Designing a nanobody against a bacterial DUF3368 domain-containing protein

A leucine on a helix of the target, a bacterial DUF3368 domain-containing protein, marks the spot where the starting nanobody's binding loops (CDR1, CDR2 and CDR3) converge.

Target sequence: MTDKLTVVITDTSCFIILEKLQALHLLPQLFGNIITTPEIAAEYGNPLPDWVNIQTVTNTELQQQLAQQVDPGEASAIALAAEIDCDYLLTDDKDARKLAAKRGIAIKGSGGVLLLAKELGAIPLLKPYLEKMQQTNFRISSQLIEALLRDAGE

Starting nanobody sequence: QVQLQESGGGLVQAGGSLRVSCAASGRTDRILAVAWFRQAPGKEREFLAAMMRSGFTTYGDSVRGRFTISRDYAKNSVDLQLDGLRPEDTAVYYCAAAEILPGGGLRSEYQYWGQGTQVTVSS

Backbone model:
Amino acid sequence: MTDKLTVVITDTSCFIILEKLQALHLLPQLFGNIITTPEIAAEYGNPLPDWVNIQTVTNTELQQQLAQQVDPGEASAIALAAEIDCDYLLTDDKDARKLAAKRGIAIKGSGGVLLLAKELGAIPLLKPYLEKMQQTNFRISSQLIEALLRDAGE
Amino acid sequence: QVQLQESGGGLVQAGGSLRVSCAASGRTDRILAVAWFRQAPGKEREFLAAMMRSGFTTYGDSVRGRFTISRDYAKNSVDLQLDGLRPEDTAVYYCAAAEILPGGGLRSEYQYWGQGTQVTVSS
């Protein structure tokens, strides 16, 4: 029972918002195995936490095909997710979500990570995190906030 | 399908200790978390502790320091050690499990529940 869940990070904005919310630690706590690509790491521009594993895509043909539809960082992350049997792709980007969904790759957004943490007892309340999120320049619709709070029973 | 079975409940004197165990069977390879709850008559179900697949543990405020969640690899169970028991701890103790659902958009709340085990603490 030591198999961790694998989450591939495709969107540096998810990483940045979780850091601003002081919630970045939830990723290894909930999932355990957090992976991204050299392309996403370069796009982020800051040191990644020690617990983020960086792995290079081997299926470069798929990566090149995906790069016709999404930016190079996202293409690398989706290609990696396809070849390593990841459990979730972490993204808030609409186009990356569509592409991952077509390939049968399960998706979590930053709000979804917070909701999961609340549902499993890792955080006591979702609402303070969503209120903090609204105070940033992170784009989140009021409809999504309302849905997340409803699902959390708040 | 996941089936959960609690064991280890019983009658114990105030100040005593008891260990409750949660055995999971069926398709356990997709379990994300196992948690313990309790419910006393006339009260809402209360979260006590959870263990994530990653090994991370978390506790409800009311039981931090007295209860300890752990994995017993020999029994393949998730156990809750109840120390310093008081009459107020009298309740049915429930094991629950959350499963990773296909599609990623579904909630991963606790979907599977055991039948519960009674813990009674006498004064």

That leucine is target Leu120, and binder Leu32, Ala33, Met52 and Tyr110 lie against it. Numbering runs sequentially along each chain, without an antibody scheme. All structures and binding effects here are computed rather than measured. Each trial changes the parent sequence, meaning the best nanobody so far.

1. Problem: Would the Ile100Trp, Leu101Ile variant be predicted to bind less well than the parent sequence? Solution: No, about as well, and the parent sequence stays. In CDR3, Ile100 rests against target Leu5 and Tyr88. Tryptophan keeps both, reaches target Asp87 and hydrogen-bonds to Tyr88, while position 101 loses its faint touch on that tyrosine. The added contacts bring no evident advantage to the pair.

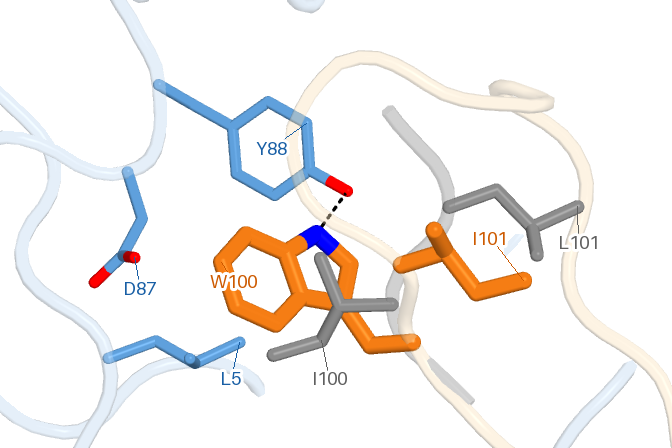
Ile100Trp and Leu101Ile, with old side chains gray, new ones orange, and target Leu5, Asp87 and Tyr88 blue. Dashes in these pictures mark polar contacts in a single prediction; only those that persist from model to model count as bonds in the text.

2. Problem: What is the net effect on binding when the parent sequence takes Leu101Pro and Leu106Val? Solution: A large predicted loss, so neither is kept. Binder Leu101 only grazes target Tyr88 and binder Leu106 has no stable partner, yet the variant cannot be placed reliably on the target. Proline may alter the shape of CDR3, but this trial does not separate the changes.

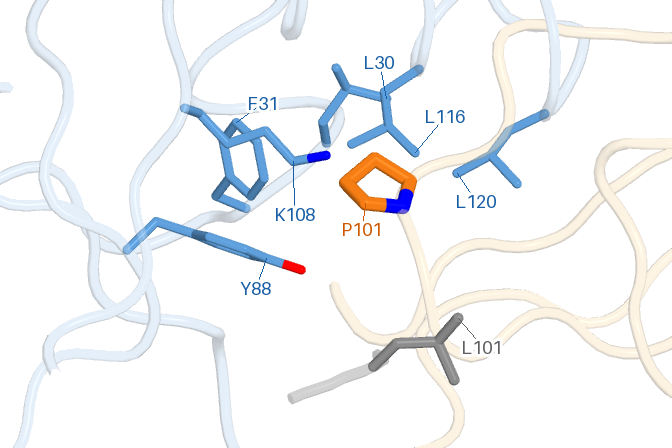
Leu101Pro overlaid on the parent's pose, with target residues including Tyr88, Lys108 and Leu116.

3. Problem: Do Ser54Val and Phe56Glu impair binding to the target? Solution: Yes, predicted binding is severely impaired, and both are dropped. In CDR2, Ser54 hydrogen-bonds to the backbone of target Gln29, and Phe56 lies against target Gln29 and Ala122. The variant has no dependable binding geometry. Valine lacks a hydroxyl and glutamate puts a charge in place of a ring, so either could be responsible.

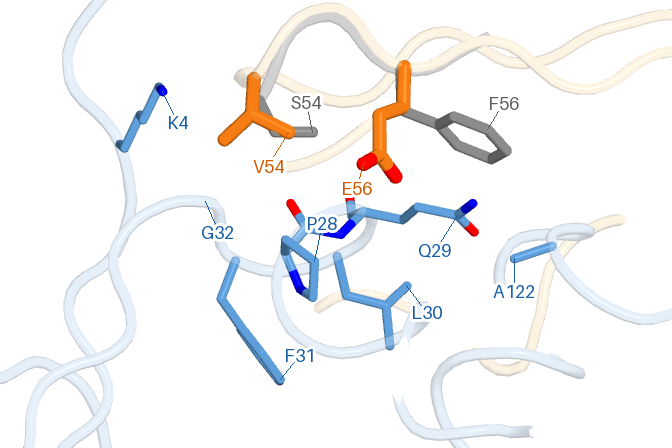
Ser54Val and Phe56Glu overlaid on the parent's pose, with target Gln29, Leu30 and Ala122.

4. Problem: Would the Phe56Val variant be expected to bind less well than the parent sequence? Solution: Yes, far less well, and it is discarded. This change alone leaves the modelled complex uncertain. Valine is still nonpolar, which suggests that covering target Gln29 and Ala122 takes the reach or flat face of the ring.

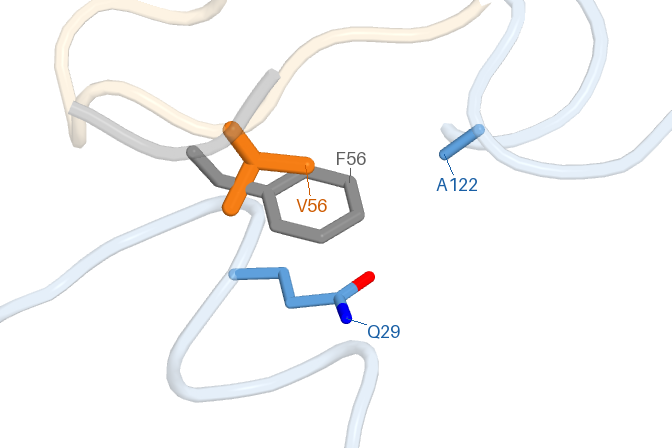
Phe56Val with target Gln29 and Ala122.

5. Problem: What is the net effect on binding of Leu32Tyr with Ser54Asp? Solution: A large computed loss, so the parent sequence stands. Leu32 in CDR1 nestles among target Leu5, Leu116 and Leu120, where a larger, polar-tipped tyrosine may fit poorly. Aspartate, unlike serine, cannot normally donate a side-chain hydrogen bond to the backbone of target Gln29. With no trustworthy structure for the variant, both explanations remain open.

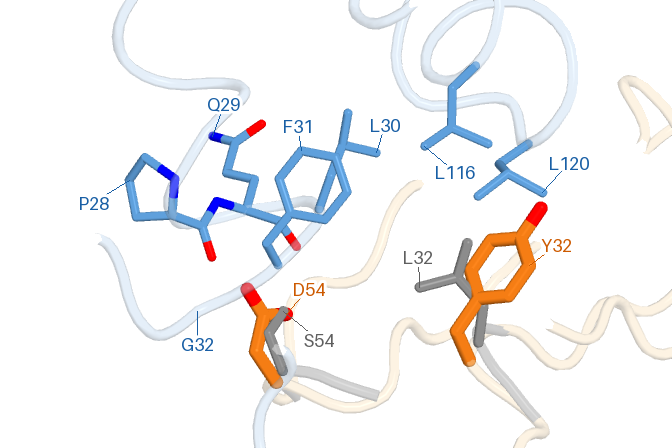
Leu32Tyr and Ser54Asp overlaid on the parent's pose, with target Gln29, Phe31, Leu116 and Leu120.

6. Problem: Do Gly103Ser and Ser108Pro impair binding? Solution: Yes, modelled binding is impaired, and these CDR3 changes are dropped. Ser108 makes a backbone hydrogen bond to target Glu119, whereas proline, which has no amide hydrogen, leans on target Leu116 instead. Position 103 still brushes target Ala106 but leaves Ile107. The lost bond or a stiffer loop could account for the result.

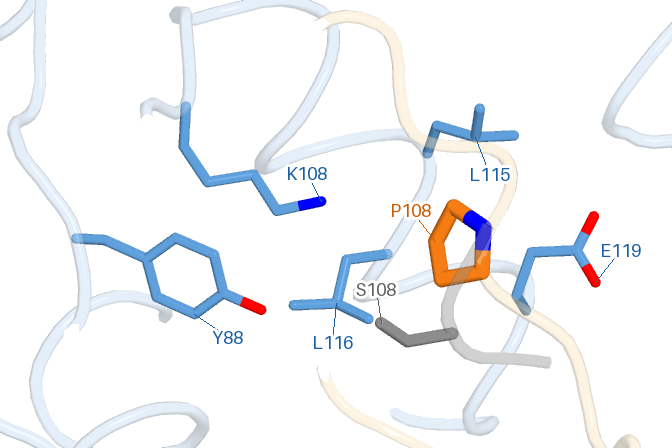
Ser108Pro with target Lys108, Leu116 and Glu119.

7. Problem: Would the Phe56Arg, Ala98Gly, Ser108Asn variant bind less well than the parent sequence? Solution: Yes, it is predicted to bind far less well and is set aside. The changes replace the ring beside target Gln29 and Ala122, remove a methyl near target Leu120, and alter the residue bonded to target Glu119. No clear docking emerges. Trial 4 makes the lost ring a plausible cause, though the other changes may contribute.

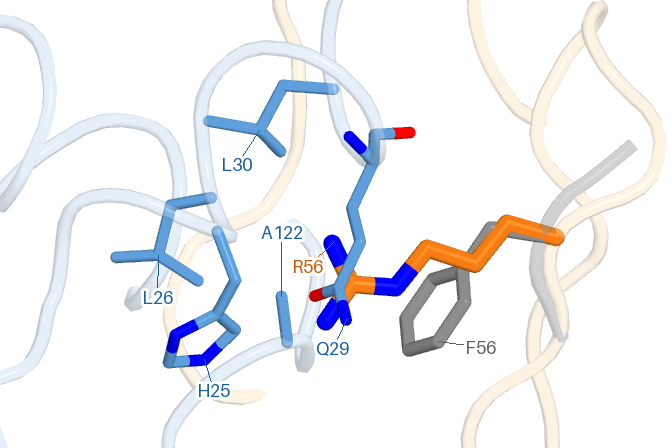
Phe56Arg overlaid on the parent's pose, with target Gln29, Leu30 and Ala122.

8. Problem: What is the net effect on binding of Gly103Ala? Solution: A large predicted loss, so glycine stays. Binder Gly103 only skims target Ala106 and Ile107, and such light contact does not explain why the variant finds no settled position. Glycine permits backbone angles that alanine disfavors, and CDR3 may need them here.

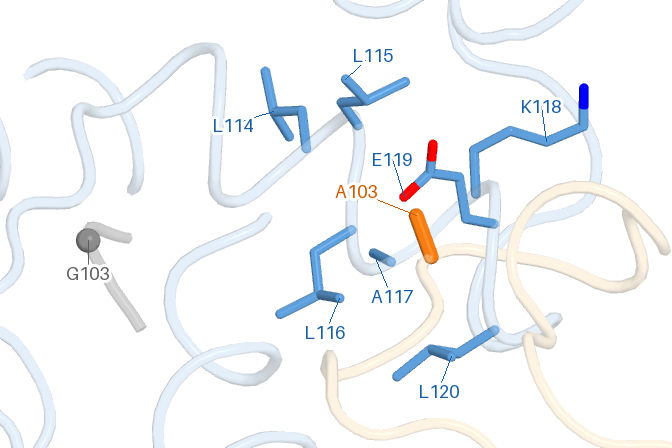
Gly103Ala overlaid on the parent's pose, with target Leu116, Glu119 and Leu120.

9. Problem: Does Gly104Asp impair binding of this nanobody? Solution: Yes, computed binding is severely impaired, and the change is rejected. Binder Gly104 lightly touches target Tyr88, Ala106 and Ile107, while the variant's placement is unresolved. Aspartate may restrict the loop or bring an unpaired charge against this largely nonpolar patch.

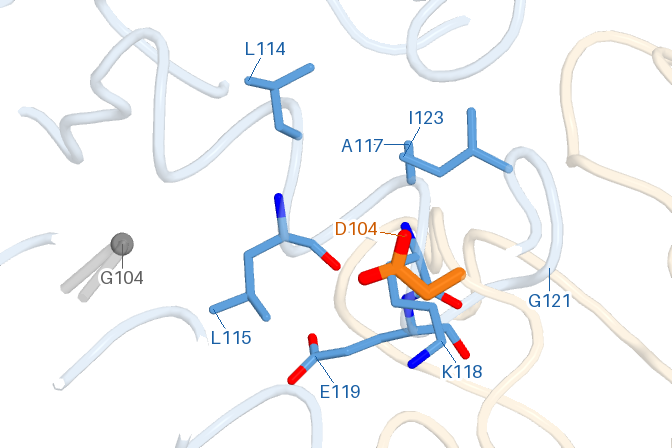
Gly104Asp overlaid on the parent's pose, with target Leu115, Lys118 and Glu119.

10. Problem: Would the Met52Phe, Leu106Val variant bind less well than the parent sequence? Solution: No, it is predicted to bind better and becomes the parent sequence. In CDR2, Phe52 keeps methionine's contacts with target Leu120 and Ala122 and adds Leu30, while binder Val106 now grazes target Lys108. Binder Ala98 replaces Ala33 against target Leu120, binder Arg107 stops resting on target Asp151, and binder Ser108 loses its bond to target Glu119. The ring plausibly fills the space between the leucines better, but neither change is tested alone.

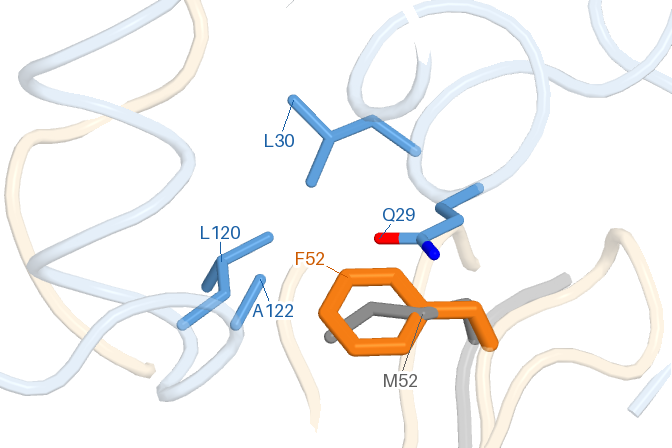
Met52Phe with target Gln29, Leu30, Leu120 and Ala122.

11. Problem: What is the net effect on binding when the parent sequence takes Arg53Asn? Solution: A predicted gain, and the change is carried forward. This CDR2 arginine lies along target Lys4 and Leu5, whereas asparagine hydrogen-bonds to the Lys4 backbone. Binder framework residue Arg71 also gains contact with target Met1 and Thr2, bonding to the Met1 backbone. A short, neutral side chain may let the target's N-terminus settle closer, without a like charge beside its lysine.

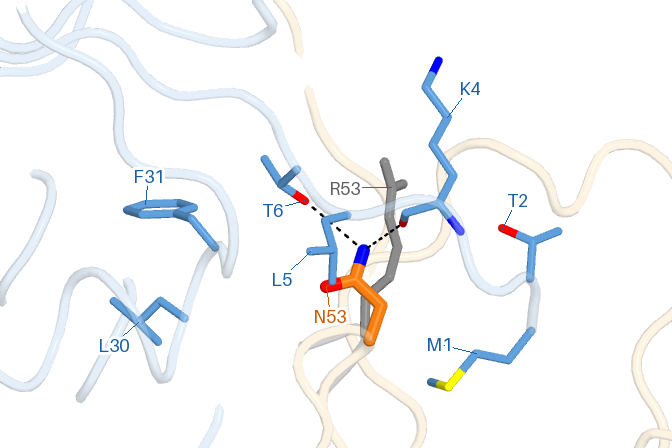
Arg53Asn with target Met1, Thr2, Lys4 and Leu5.

12. Problem: Do Ser54Thr and Leu101Pro impair binding? Solution: Yes, predicted binding is severely impaired, and the variant is not adopted. In the parent sequence, Ser54 bonds to the backbone of target Gln29, and the Leu101 backbone now bonds to target Tyr88. The variant yields no reliable complex. Threonine retains a hydroxyl while proline could disturb the backbone bond, but the cause is not isolated.

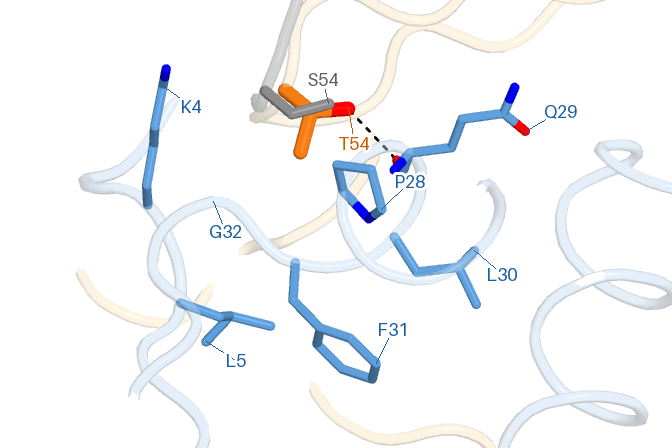
Ser54Thr with target Lys4, Leu5, Gln29 and Phe31.

13. Problem: Would the Ser54Thr, Ala98Val variant be expected to bind less well than the parent sequence? Solution: Yes, less well, so the parent sequence stays. Thr54 keeps the bond to target Gln29 and also presses against it, and Val98 in CDR3 still meets target Leu120. Binder Val106 gains packing and a backbone bond with target Tyr88, but binder Leu32, Arg71 and Ile100 lose their packing against target Leu116, Thr2 and Asp87, respectively. The added bulk may shift the interface unfavorably.

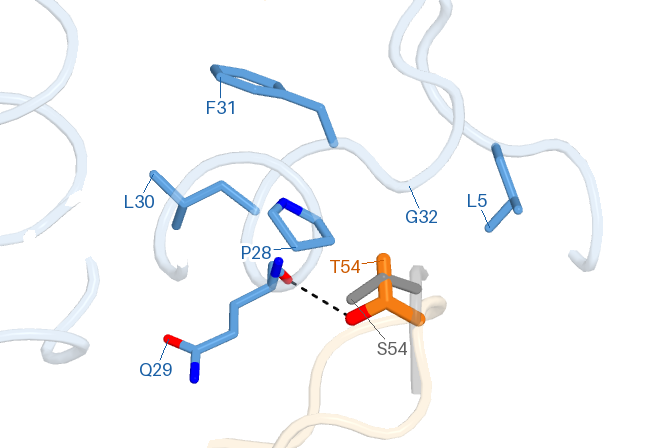
Ser54Thr with target Leu5, Gln29, Leu30 and Phe31.

14. Problem: What is the net effect on binding of Ser54Thr, Leu101Pro and Tyr110Lys together? Solution: A predicted gain, and all three enter the parent sequence. Thr54 keeps the bond to the target Gln29 backbone and fits against target Leu5, Gln29 and Phe31. In CDR3, Pro101 and Lys110 have no lasting partners, giving up bonds to target Tyr88 and Leu120. Binder Ile31, Leu32 and Phe47 gain target Met1, Phe31 and Leu120, respectively. Meanwhile binder Leu32 leaves target Leu120, Phe56 leaves target Ala122, and Thr58 loses its bond to target Gly121. Only Tyr110Lys distinguishes this variant from trial 12, so it accounts for the reversal in this background. Removing the ring from beside target Leu120 may let the nanobody reseat, though the contacts do not establish why.

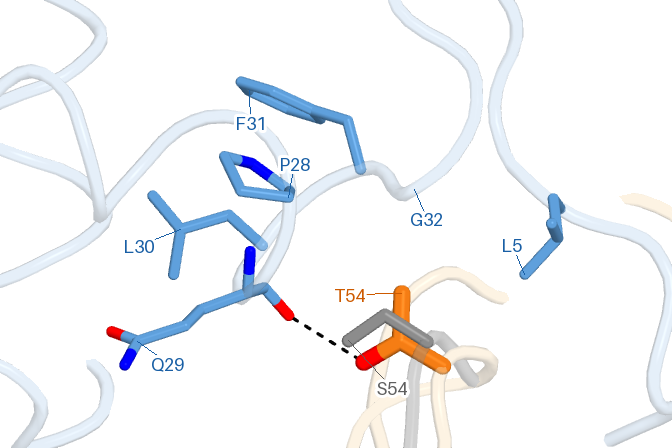
Ser54Thr with target Leu5, Pro28, Gln29 and Phe31.

15. Problem: Do Ala50Ile and Gly104Thr impair binding? Solution: Yes, modelled binding is severely impaired, and neither is kept. Ala50 in CDR2 just reaches target Leu120, and binder Gly104 skims target Gly104, Ile105 and Ala106. The variant has no well-defined placement. Branched side chains may crowd either spot, and trial 9 also suggests that binder position 104 favors glycine.

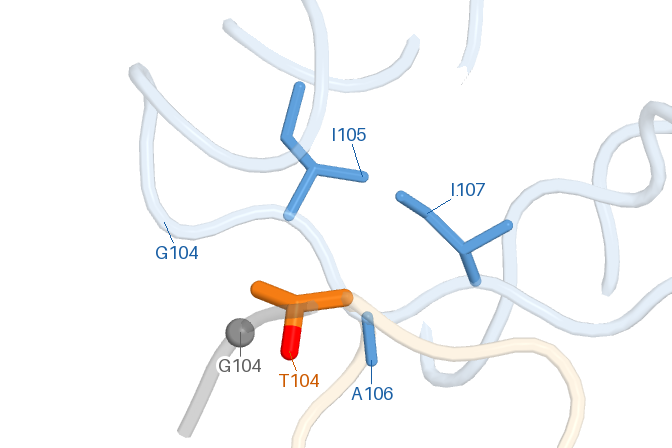
Binder Gly104Thr overlaid on the parent's pose, with target Gly104, Ile105, Ala106 and Ile107.

The best design overall comes from trial 14 and is predicted to bind far better than the start. It carries Met52Phe, Arg53Asn, Ser54Thr, Leu101Pro, Leu106Val and Tyr110Lys.

Final nanobody sequence: QVQLQESGGGLVQAGGSLRVSCAASGRTDRILAVAWFRQAPGKEREFLAAMFNTGFTTYGDSVRGRFTISRDYAKNSVDLQLDGLRPEDTAVYYCAAAEIPPGGGVRSEKQYWGQGTQVTVSS

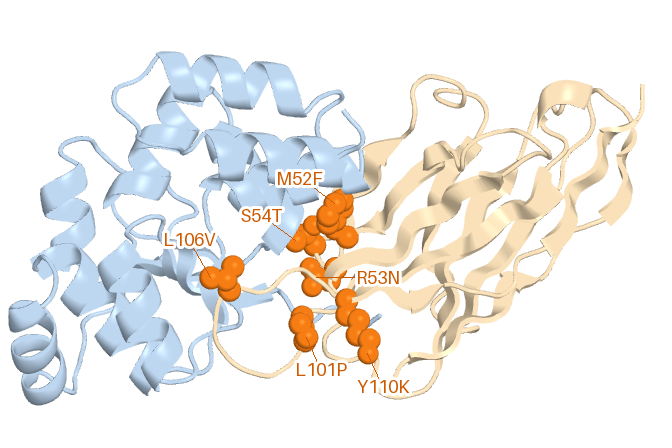
The whole final complex, with the target pale blue, the binder pale orange, and side chains that differ from the start as orange spheres.

Against this target, the predictions favor nonpolar cover for the helical patch: binder Leu32 on target Phe31 and Leu116, Phe47 on target Leu120 and Gly121, Phe52 on target Leu30 and Leu120, and the Phe56 ring on target Gln29. Beside these, they favor short polar side chains that bond to target backbone, with binder Asn53 reaching Lys4 and a hydroxyl at binder position 54 reaching Gln29.

In the final model, binder Ile100 covers target Thr6, Asp87 and Tyr88, and the backbone of binder Gly105 and Arg107 pairs with the target backbone around Ile107. Binder Arg30, Arg71 and Glu109 form salt bridges with target Asp87, Asp3 and Lys108, respectively, although no trial changes them.

The predictions argue against shrinking binder Phe56 or adding side chains at binder Gly103 and Gly104. Valine or aspartate at binder position 54, tyrosine at 32 and proline at 108 are also suspect, but are tested only alongside other changes. Binder Thr54 and Pro101 are favored only in the company of Lys110, so those three are best carried together.